Biochemist: The target is a PqqD family protein from Sphingomonas: MNALTARRLPGLVEAEIDGELVALHIENGTCYSFNATAAHIWALLDRPRSVADICAALTADFDVDPATCGDQVVLLLRDLQKDGLAVLEGDQAASASR

The starting design is an antibody Fv: VH: QVQLQESGAELVRPGASVKLSCKASGYTSTNSKFNWVKQRPGQGLEWIGNINSDSGRTNYNQKFKDKATLTVDKSSNTAYIQLSSPTSEDSAVYYCTRGMYLVRYWGQGTTLTVSA VL: DIQLTQSPALMSASPGEKVTMTCSASSSVIVVYWYQQKPRSSPKPWIYLTDDLSSGVPARFSGSGSGTSYSLTISSMEAEDAATYYCQQVNNGVWTFGGGTKLELK

Computed backbone of the complex, before any changes:
């Protein structure tokens, strides 16, 4: 899990509206709204980031449970990948030995 | 876009309780924390503690547990630090910080002078 | 608790000189942060997450390290780089600062 990394894919136009981050996918027209934690993670993904580094950043400035942070970040990153907004690397493929 | 406005410089006599403030403006986020940092003249940075801006939950450096009391007014998005029984060792600049997105914002600092 | 030791406490460099300063942790940390502070000013975030430059920081700065050993490097000293640099870590919400490295222009 600590070796798992993510980066965002291009294609969004972002604006801050009423204190929230809102993004529009240029090609498919989908609109996304990010809460504060998700917006923080999204901003971090302008470069490849490990789940461990993302959690270090979140726990530094937010009251986030360190014991569950990694799993919650992975869930968000997988949702972003499912929507074509991010790609994950260093994945669970090593678990194919089971 | 986030700004932290700290209260003005204070000159107090020993033993006179003092309360400093830090107002965050711009984007506000639930579950984020204010942190307080002390710096005496010519010295390094010391972390005092933090307070959750929504719940009011605090975490203190043990060194400051009996000296500092952190509070927050959620409706005005303002954090406070109260210093009990100040001595000359409490003369310092007090900074507040708050993280938003990729940026950790720092206030300009409040100079507290405790007269001898 | 984790302690951060910065070395050297004081150093000088001439314009154009390569500068390296270190931050050692008493036990392994995931990342460190660096701050630049000039007299009569608040600390400025300088490097976050070990190696990521804060907005507006010149490209001559870099950060590196892992585990217990971290460093800040200036590839070519400029007069404006004279300042005190602090490293920081966060563990379970507790902040720790190093003692600082004062960098002077020679």
């Amino acid at each position: 899990m600590n070796a798992l990394t993510a980066r965002r894919l291009p294609g969004l136009v972002e604006a801050e509206i009423d204190g929230e981050l809102v993004a529009l996918h240029i090609e498919n027209g989908t609109c996304y709204s990010f809460n504060a934690t998700a917006a923080h993670i999204w901003a971090l993904l302008d470069r490849p980031r490990s789940v461990a580094d993302i959690c270090a950043a979140l726990t530094a400035d937010f009251d986030v449970d360190p014991a569950t942070c990694g799993d919650q970040v992975v869930l968000l990153l997988r949702d972003l990948q499912k929507d074509g907004l991010a790609v994950l690397e260093g994945d669970q493929a090593a678990s194919a030995s089971r | 876009q986030v700004q932290l406005q700290e209260s003005g410089a204070e000159l107090v006599r020993p033993g006179a309780s003092v309360k400093l403030s830090c107002k965050a403006s711009g984007y506000t986020s639930t579950n984020s924390k204010f942190n307080w940092v002390k710096q005496r003249p010519g010295q390094g940075l010391e972390w005092i503690g933090n307070i959750n801006s929504d719940s009011g939950r605090t975490n203190y450096n043990q060194k400051f547990k009996d000296k500092a009391t952190l509070t927050v007014d959620k409706s005005s998005n303002t954090a406070y630090i109260q210093l009990s029984s100040p001595t000359s060792e409490d003369s310092a600049v007090y900074y507040c910080t708050r993280g938003m997105y990729l940026v950790r914002y720092w206030g300009q600092g409040t100079t507290l002078t405790v007269s001898a | 608790d984790i302690q951060l030791t910065q070395s050297p406490a004081l150093m000088s460099a001439s314009p154009g000189e390569k500068v390296t300063m270190t931050c050692s942790a008493s036990s392994s940390v995931i990342v460190v942060y660096w701050y630049q502070q000039k007299p009569r000013s608040s600390p400025k975030p300088w490097i976050y997450l070990t190696d990521d430059l804060s907005s507006g920081v010149p490209a001559r700065f870099s950060g590196s390290g892992s585990g217990t050993s971290y460093s800040l490097t200036i590839s070519s000293m400029e007069a404006e780089d004279a300042a005190t640099y602090y490293c920081q870590q966060v563990n379970n919400g507790v902040w720790t600062f190093g003692g600082g490295t004062k960098l002077e222009l020679k």

How does it sit?

Structural biologist: Heavy-chain CDR-H1 and CDR-H2 gather around target residues D61, F62 and D63, while CDR-H3 lies along the helix bearing target H40 and L44. The light chain meets target R47, R49, A52 and A60. Each chain is numbered sequentially, and residues given without an antibody chain are the target's. Every structure and binding effect here is a computed prediction, not a measurement.

Biochemist: Take light-chain I30F/D52N/N92I. The isoleucine rests on A52, the aspartate pairs with R47 and R49, and the asparagine grazes P66.

Structural biologist: Predicted binding is far weaker, with no reliable pose. Losing the charge that faces two arginines may matter, but the three edits cannot be separated.

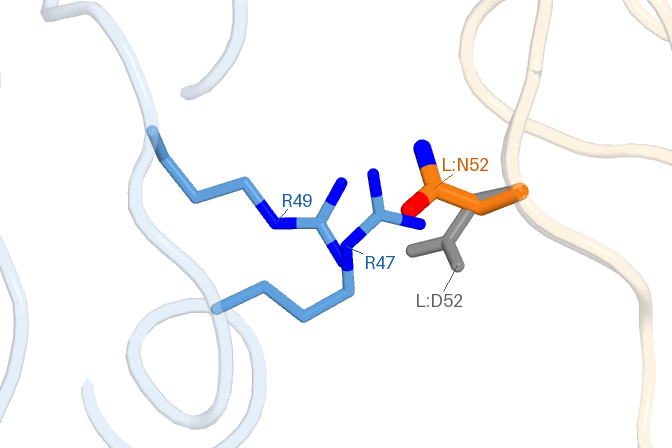
Light-chain D52N overlaid on the earlier pose near R47 and R49, with the old side chain gray, the new one orange and target residues blue. Only one of the repeated predictions is pictured each time, with dashes for its possible hydrogen bonds; some don't hold up in repeat predictions, and the text doesn't count them.

Biochemist: What about heavy-chain S32N/N52R/G99Y? The serine contacts F62, the asparagine hydrogen-bonds to D63, and the glycine skims D61.

Structural biologist: This design also has much weaker predicted binding and no dependable placement. All three residues grow, so crowding is plausible, though no single edit can be blamed.

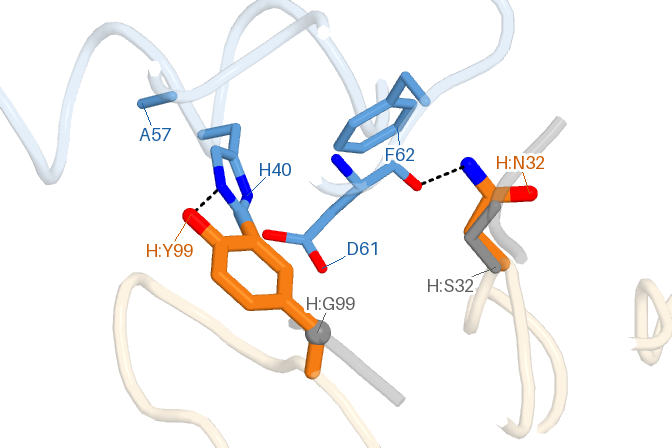
Heavy-chain G99Y and S32N with target H40, A57, D61 and F62.

Biochemist: Heavy-chain L102I changes a leucine lying against A43 and L44.

Structural biologist: Predicted binding stays about the same. Isoleucine covers the same two residues, suggesting that branching matters little here. The starting design remains the template.

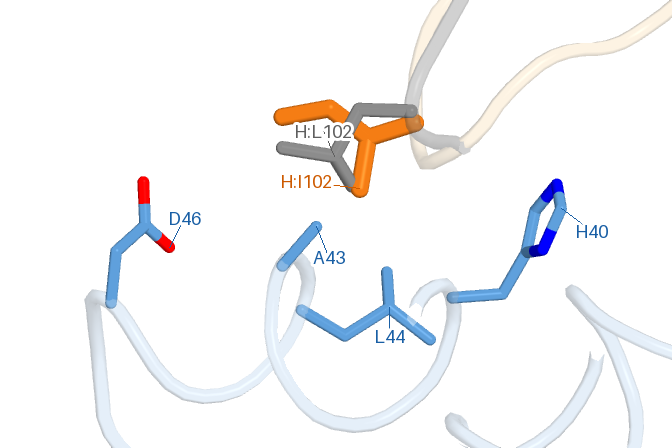
Heavy-chain L102I with target H40, A43, L44 and D46.

Biochemist: And heavy-chain R104Y, where arginine forms a salt bridge with D61?

Structural biologist: Far weaker predicted binding, and the complex has no convincing pose. Tyrosine cannot supply the positive charge, so that bridge is probably important, although the ring may also fit poorly.

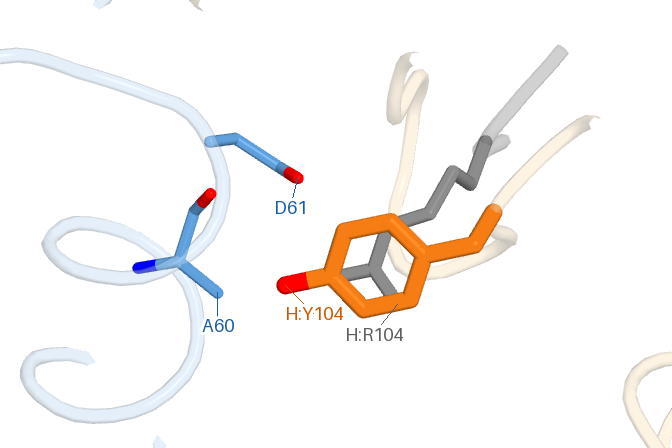
Heavy-chain R104Y with target A60 and D61.

Biochemist: Heavy-chain Y101K replaces a tyrosine that packs against A39 and H40 and hydrogen-bonds to H40 through its backbone.

Structural biologist: There is no real change in predicted binding, so the template stays. Lysine keeps the backbone bond and forms a salt bridge with E16, perhaps offsetting the lost ring packing.

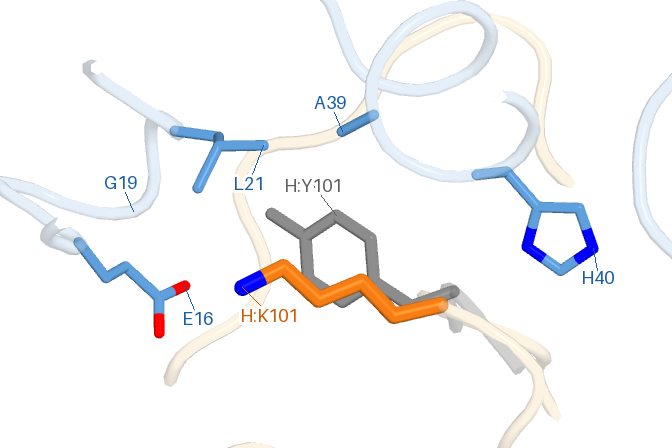
Heavy-chain Y101K with target E16, G19, L21, A39 and H40.

Biochemist: In heavy-chain K33Y, the original lysine bonds to the T59 backbone, shares a backbone hydrogen bond with D61, and leans on D61 and F62.

Structural biologist: Predicted binding becomes much weaker. No trustworthy pose emerges; a bulky ring may not fit so close to the target's backbone.

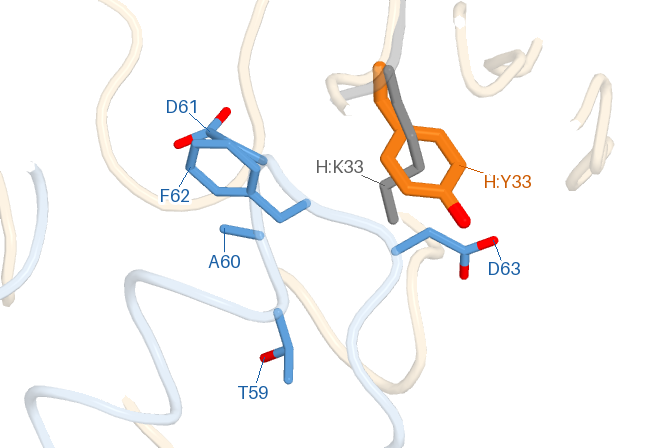
Heavy-chain K33Y overlaid on the earlier pose beside target T59 through D63.

Biochemist: How does light-chain I30R fare, given the isoleucine's contact with A52?

Structural biologist: It leaves predicted binding essentially level and is not kept. Arginine still touches A52, and adds a hydrogen bond to S50 and a salt bridge with D53. Those bonds may be too exposed to water to contribute much.

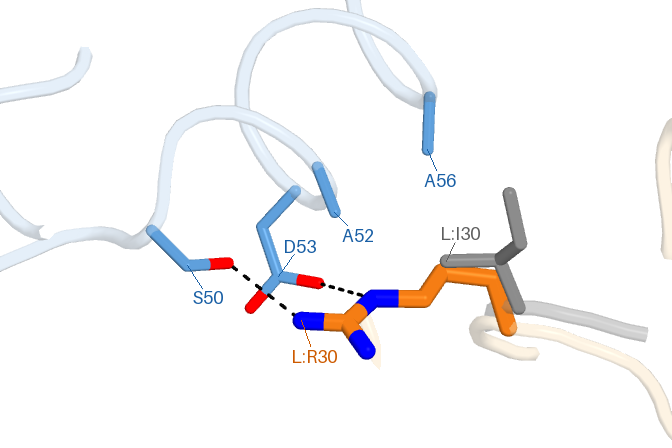
Light-chain I30R with target S50, A52, D53 and A56.

Biochemist: Consider heavy-chain R57T/G99D with light-chain Y48F. The arginine pairs with D63, the glycine lies near D61, and the tyrosine brushes R49.

Structural biologist: Predicted binding is far weaker, without a credible pose. Removing a positive charge and adding a negative one beside two target aspartates could explain it, but none of these edits is isolated.

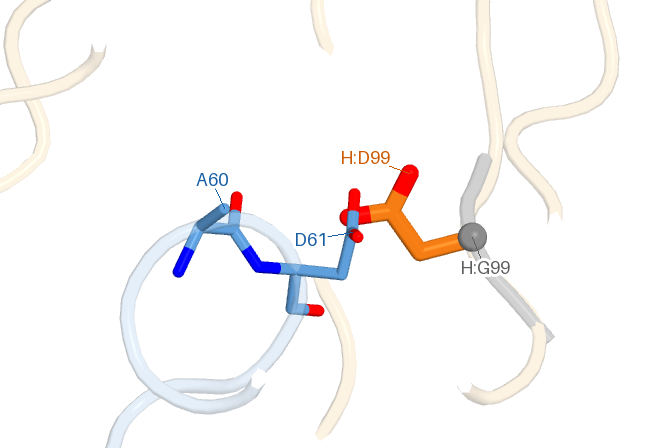
Heavy-chain G99D overlaid on the earlier pose near target A60 and D61.

Biochemist: Light-chain Y33W alters a tyrosine that only just reaches A56, A57 and A60.

Structural biologist: Predicted binding is stronger, and this becomes the template. Tryptophan settles onto A57 and A60, while light-chain L49 gains contact with A57 and light-chain W95 bonds to the A60 backbone. Alanines leave a shallow, nonpolar surface that the broader ring probably covers better.

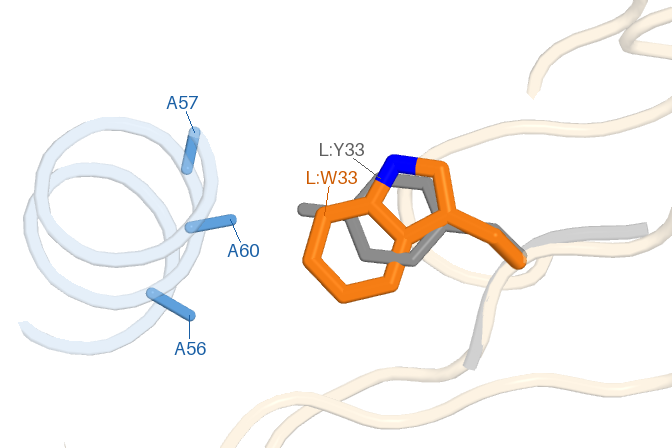
Light-chain Y33W with target A56, A57 and A60.

Biochemist: What of heavy-chain K33N? In this template, lysine bonds to the backbones of T59, D61 and F62 and packs along D61 through D63.

Structural biologist: The edit gives stronger predicted binding and is carried forward. Asparagine keeps the D61 backbone bond and the packing on D61 and F62. Heavy-chain N31 now touches F62, and heavy-chain S55 hydrogen-bonds to D63. A shorter side chain may let these neighbours settle better.

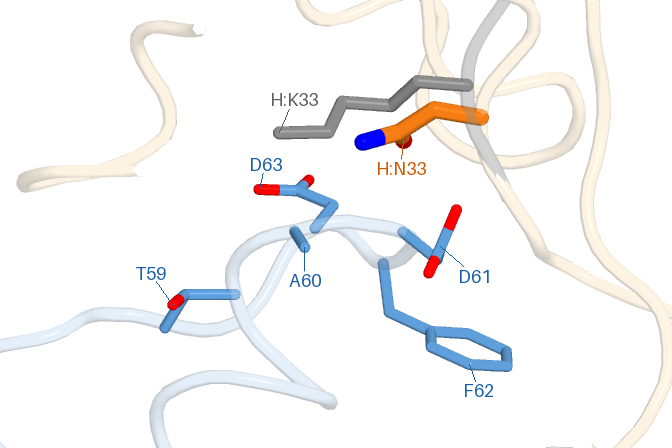
Heavy-chain K33N with target T59 through D63.

Biochemist: Then heavy-chain N33R, replacing that asparagine against D61 and F62?

Structural biologist: Predicted binding is weaker, so asparagine stays. Arginine bonds to the backbones of T59 through F62 and pairs with D63, yet the two neighbouring contacts just gained disappear. Taken with lysine and tyrosine, this suggests that compactness matters more here than extra bonds.

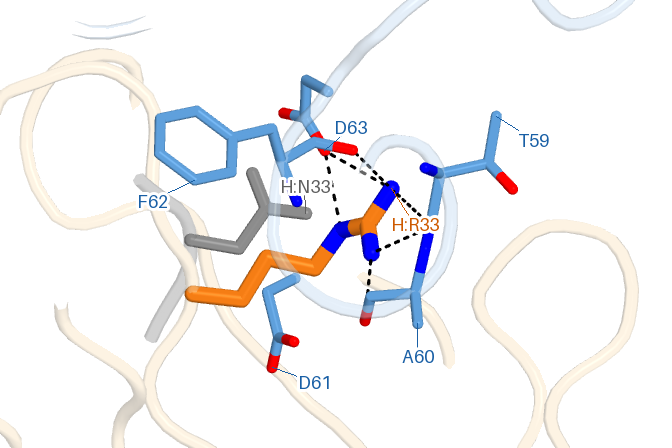
Heavy-chain N33R with target T59 through D63.

Biochemist: Heavy-chain N35G removes a side chain that scarcely meets A60.

Structural biologist: The design has weaker predicted binding. Glycine makes no lasting target contact, and light-chain W33 loses its packing on A57. The asparagine may support the surrounding loops, though its own faint contact explains little.

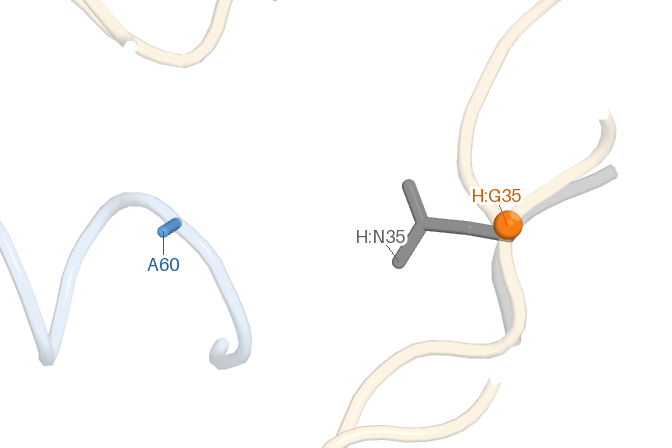
Heavy-chain N35G with target A60.

Biochemist: What happens with heavy-chain L102P, again at the leucine on A43 and L44?

Structural biologist: Predicted binding hardly moves, and the template stands. Proline has no steady hold on the target, but heavy-chain Y101 takes over A43 and L44, and heavy-chain M100 meets H40. The loop apparently compensates.

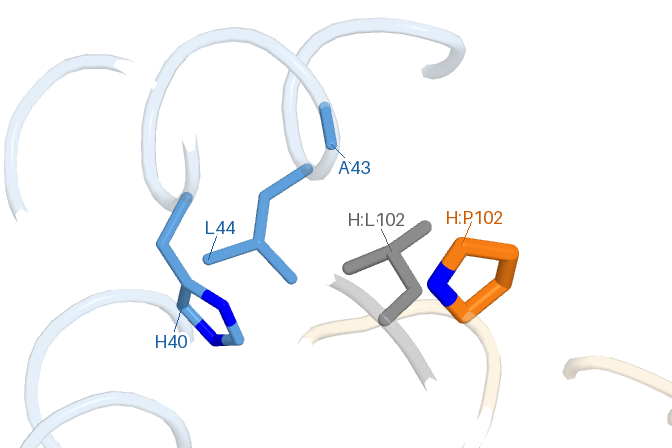
Heavy-chain L102P with target H40, A43 and L44.

Biochemist: Take heavy-chain N31P/Y101R/L102K. The asparagine touches F62, the tyrosine contacts A39 and bonds to E16 and H40, and the leucine covers A43 and L44.

Structural biologist: Predicted binding is stronger, making this the template. Proline packs against A36 and F62. Arginine keeps the A39 and H40 contacts, pairs with E16, bonds to the G19 backbone and reaches L21. Lysine retains the leucine's packing and pairs with D46, despite the like charge of R49 nearby. Light-chain Y48 also engages H40 and L44. Long, basic side chains plausibly suit this mix of nonpolar and acidic residues, but the credit belongs to the set.

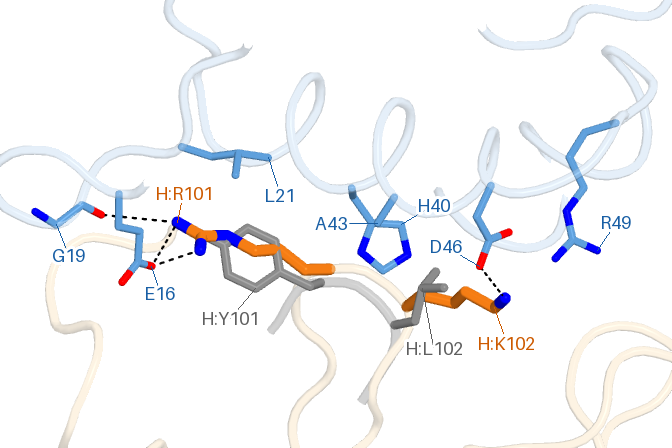
Heavy-chain Y101R and L102K with target E16, G19, L21, H40, A43, D46 and R49.

Biochemist: Heavy-chain S55K changes the serine that hydrogen-bonds to D63.

Structural biologist: Predicted binding is much the same, so the edit is dropped. Lysine finds no stable partner. The serine's bond seems dispensable, perhaps because heavy-chain R57 already engages D63.

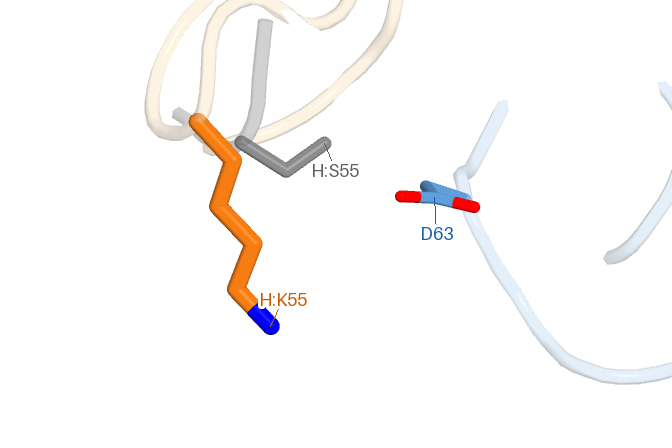
Heavy-chain S55K with target D63.

Biochemist: And light-chain V90Y, where valine sits against A60?

Structural biologist: No appreciable difference in predicted binding, and valine stays. Tyrosine packs on T59 and A60 and bonds to the T59 backbone, but other light-chain contacts with A52, A57 and P66 are lost. Gains and losses may cancel.

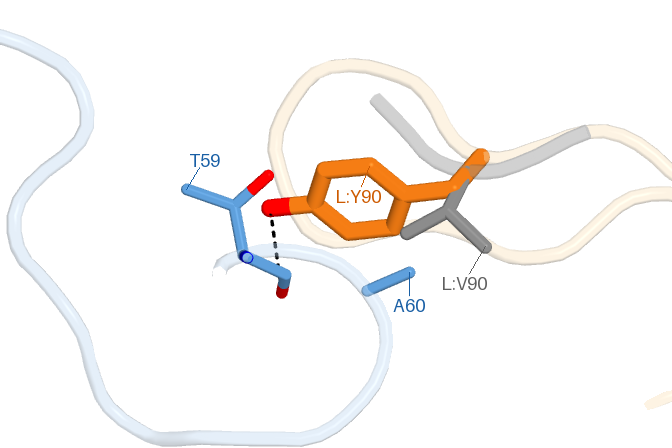
Light-chain V90Y with target T59 and A60.

Biochemist: Light-chain V31A trims a valine in glancing contact with D53 and A56.

Structural biologist: Predicted binding holds about steady, leaving the template unchanged. Alanine still grazes D53, and light-chain W33 picks up A56 as a few contacts elsewhere fade. The valine probably contributes little.

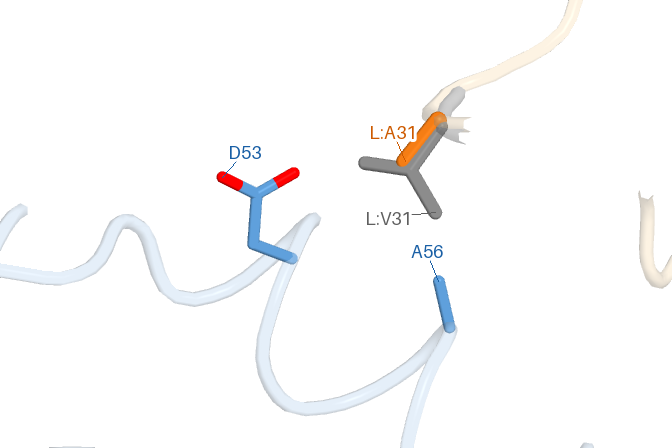
Light-chain V31A with target D53 and A56.

Biochemist: Which design is best overall?

Structural biologist: The one combining light-chain Y33W with heavy-chain N31P/K33N/Y101R/L102K. Its predicted binding is far stronger than the starting design's, and its interface is modelled with confidence.

Its sequence is: VH: QVQLQESGAELVRPGASVKLSCKASGYTSTPSNFNWVKQRPGQGLEWIGNINSDSGRTNYNQKFKDKATLTVDKSSNTAYIQLSSPTSEDSAVYYCTRGMRKVRYWGQGTTLTVSA VL: DIQLTQSPALMSASPGEKVTMTCSASSSVIVVWWYQQKPRSSPKPWIYLTDDLSSGVPARFSGSGSGTSYSLTISSMEAEDAATYYCQQVNNGVWTFGGGTKLELK

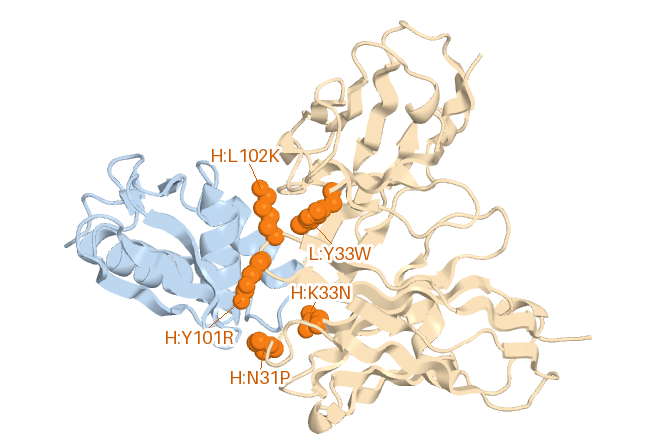
The final complex, with the target pale blue, the antibody pale orange and side chains differing from the start as orange spheres.

Biochemist: So what does this target want from a binder?

Structural biologist: The predictions favor a close fit around D61, F62 and D63: a compact asparagine at heavy-chain 33, with heavy-chain R104 facing D61 and heavy-chain R57 facing D63. They favor a broad aromatic ring at light-chain 33 over A57 and A60. Proline at heavy-chain 31 helps as a set with basic residues at heavy-chain 101 and 102, which reach E16 and D46. Light-chain D51 and D52 complement the R47 and R49 patch, although neither is varied alone.

They argue against long or bulky residues at heavy-chain 33, tyrosine at heavy-chain 104 and glycine at heavy-chain 35. Enlarging heavy-chain G99 also looks risky, though that evidence comes only from combined edits. An added salt bridge alone, as at light-chain 30 or heavy-chain 101, is no guarantee of stronger predicted binding.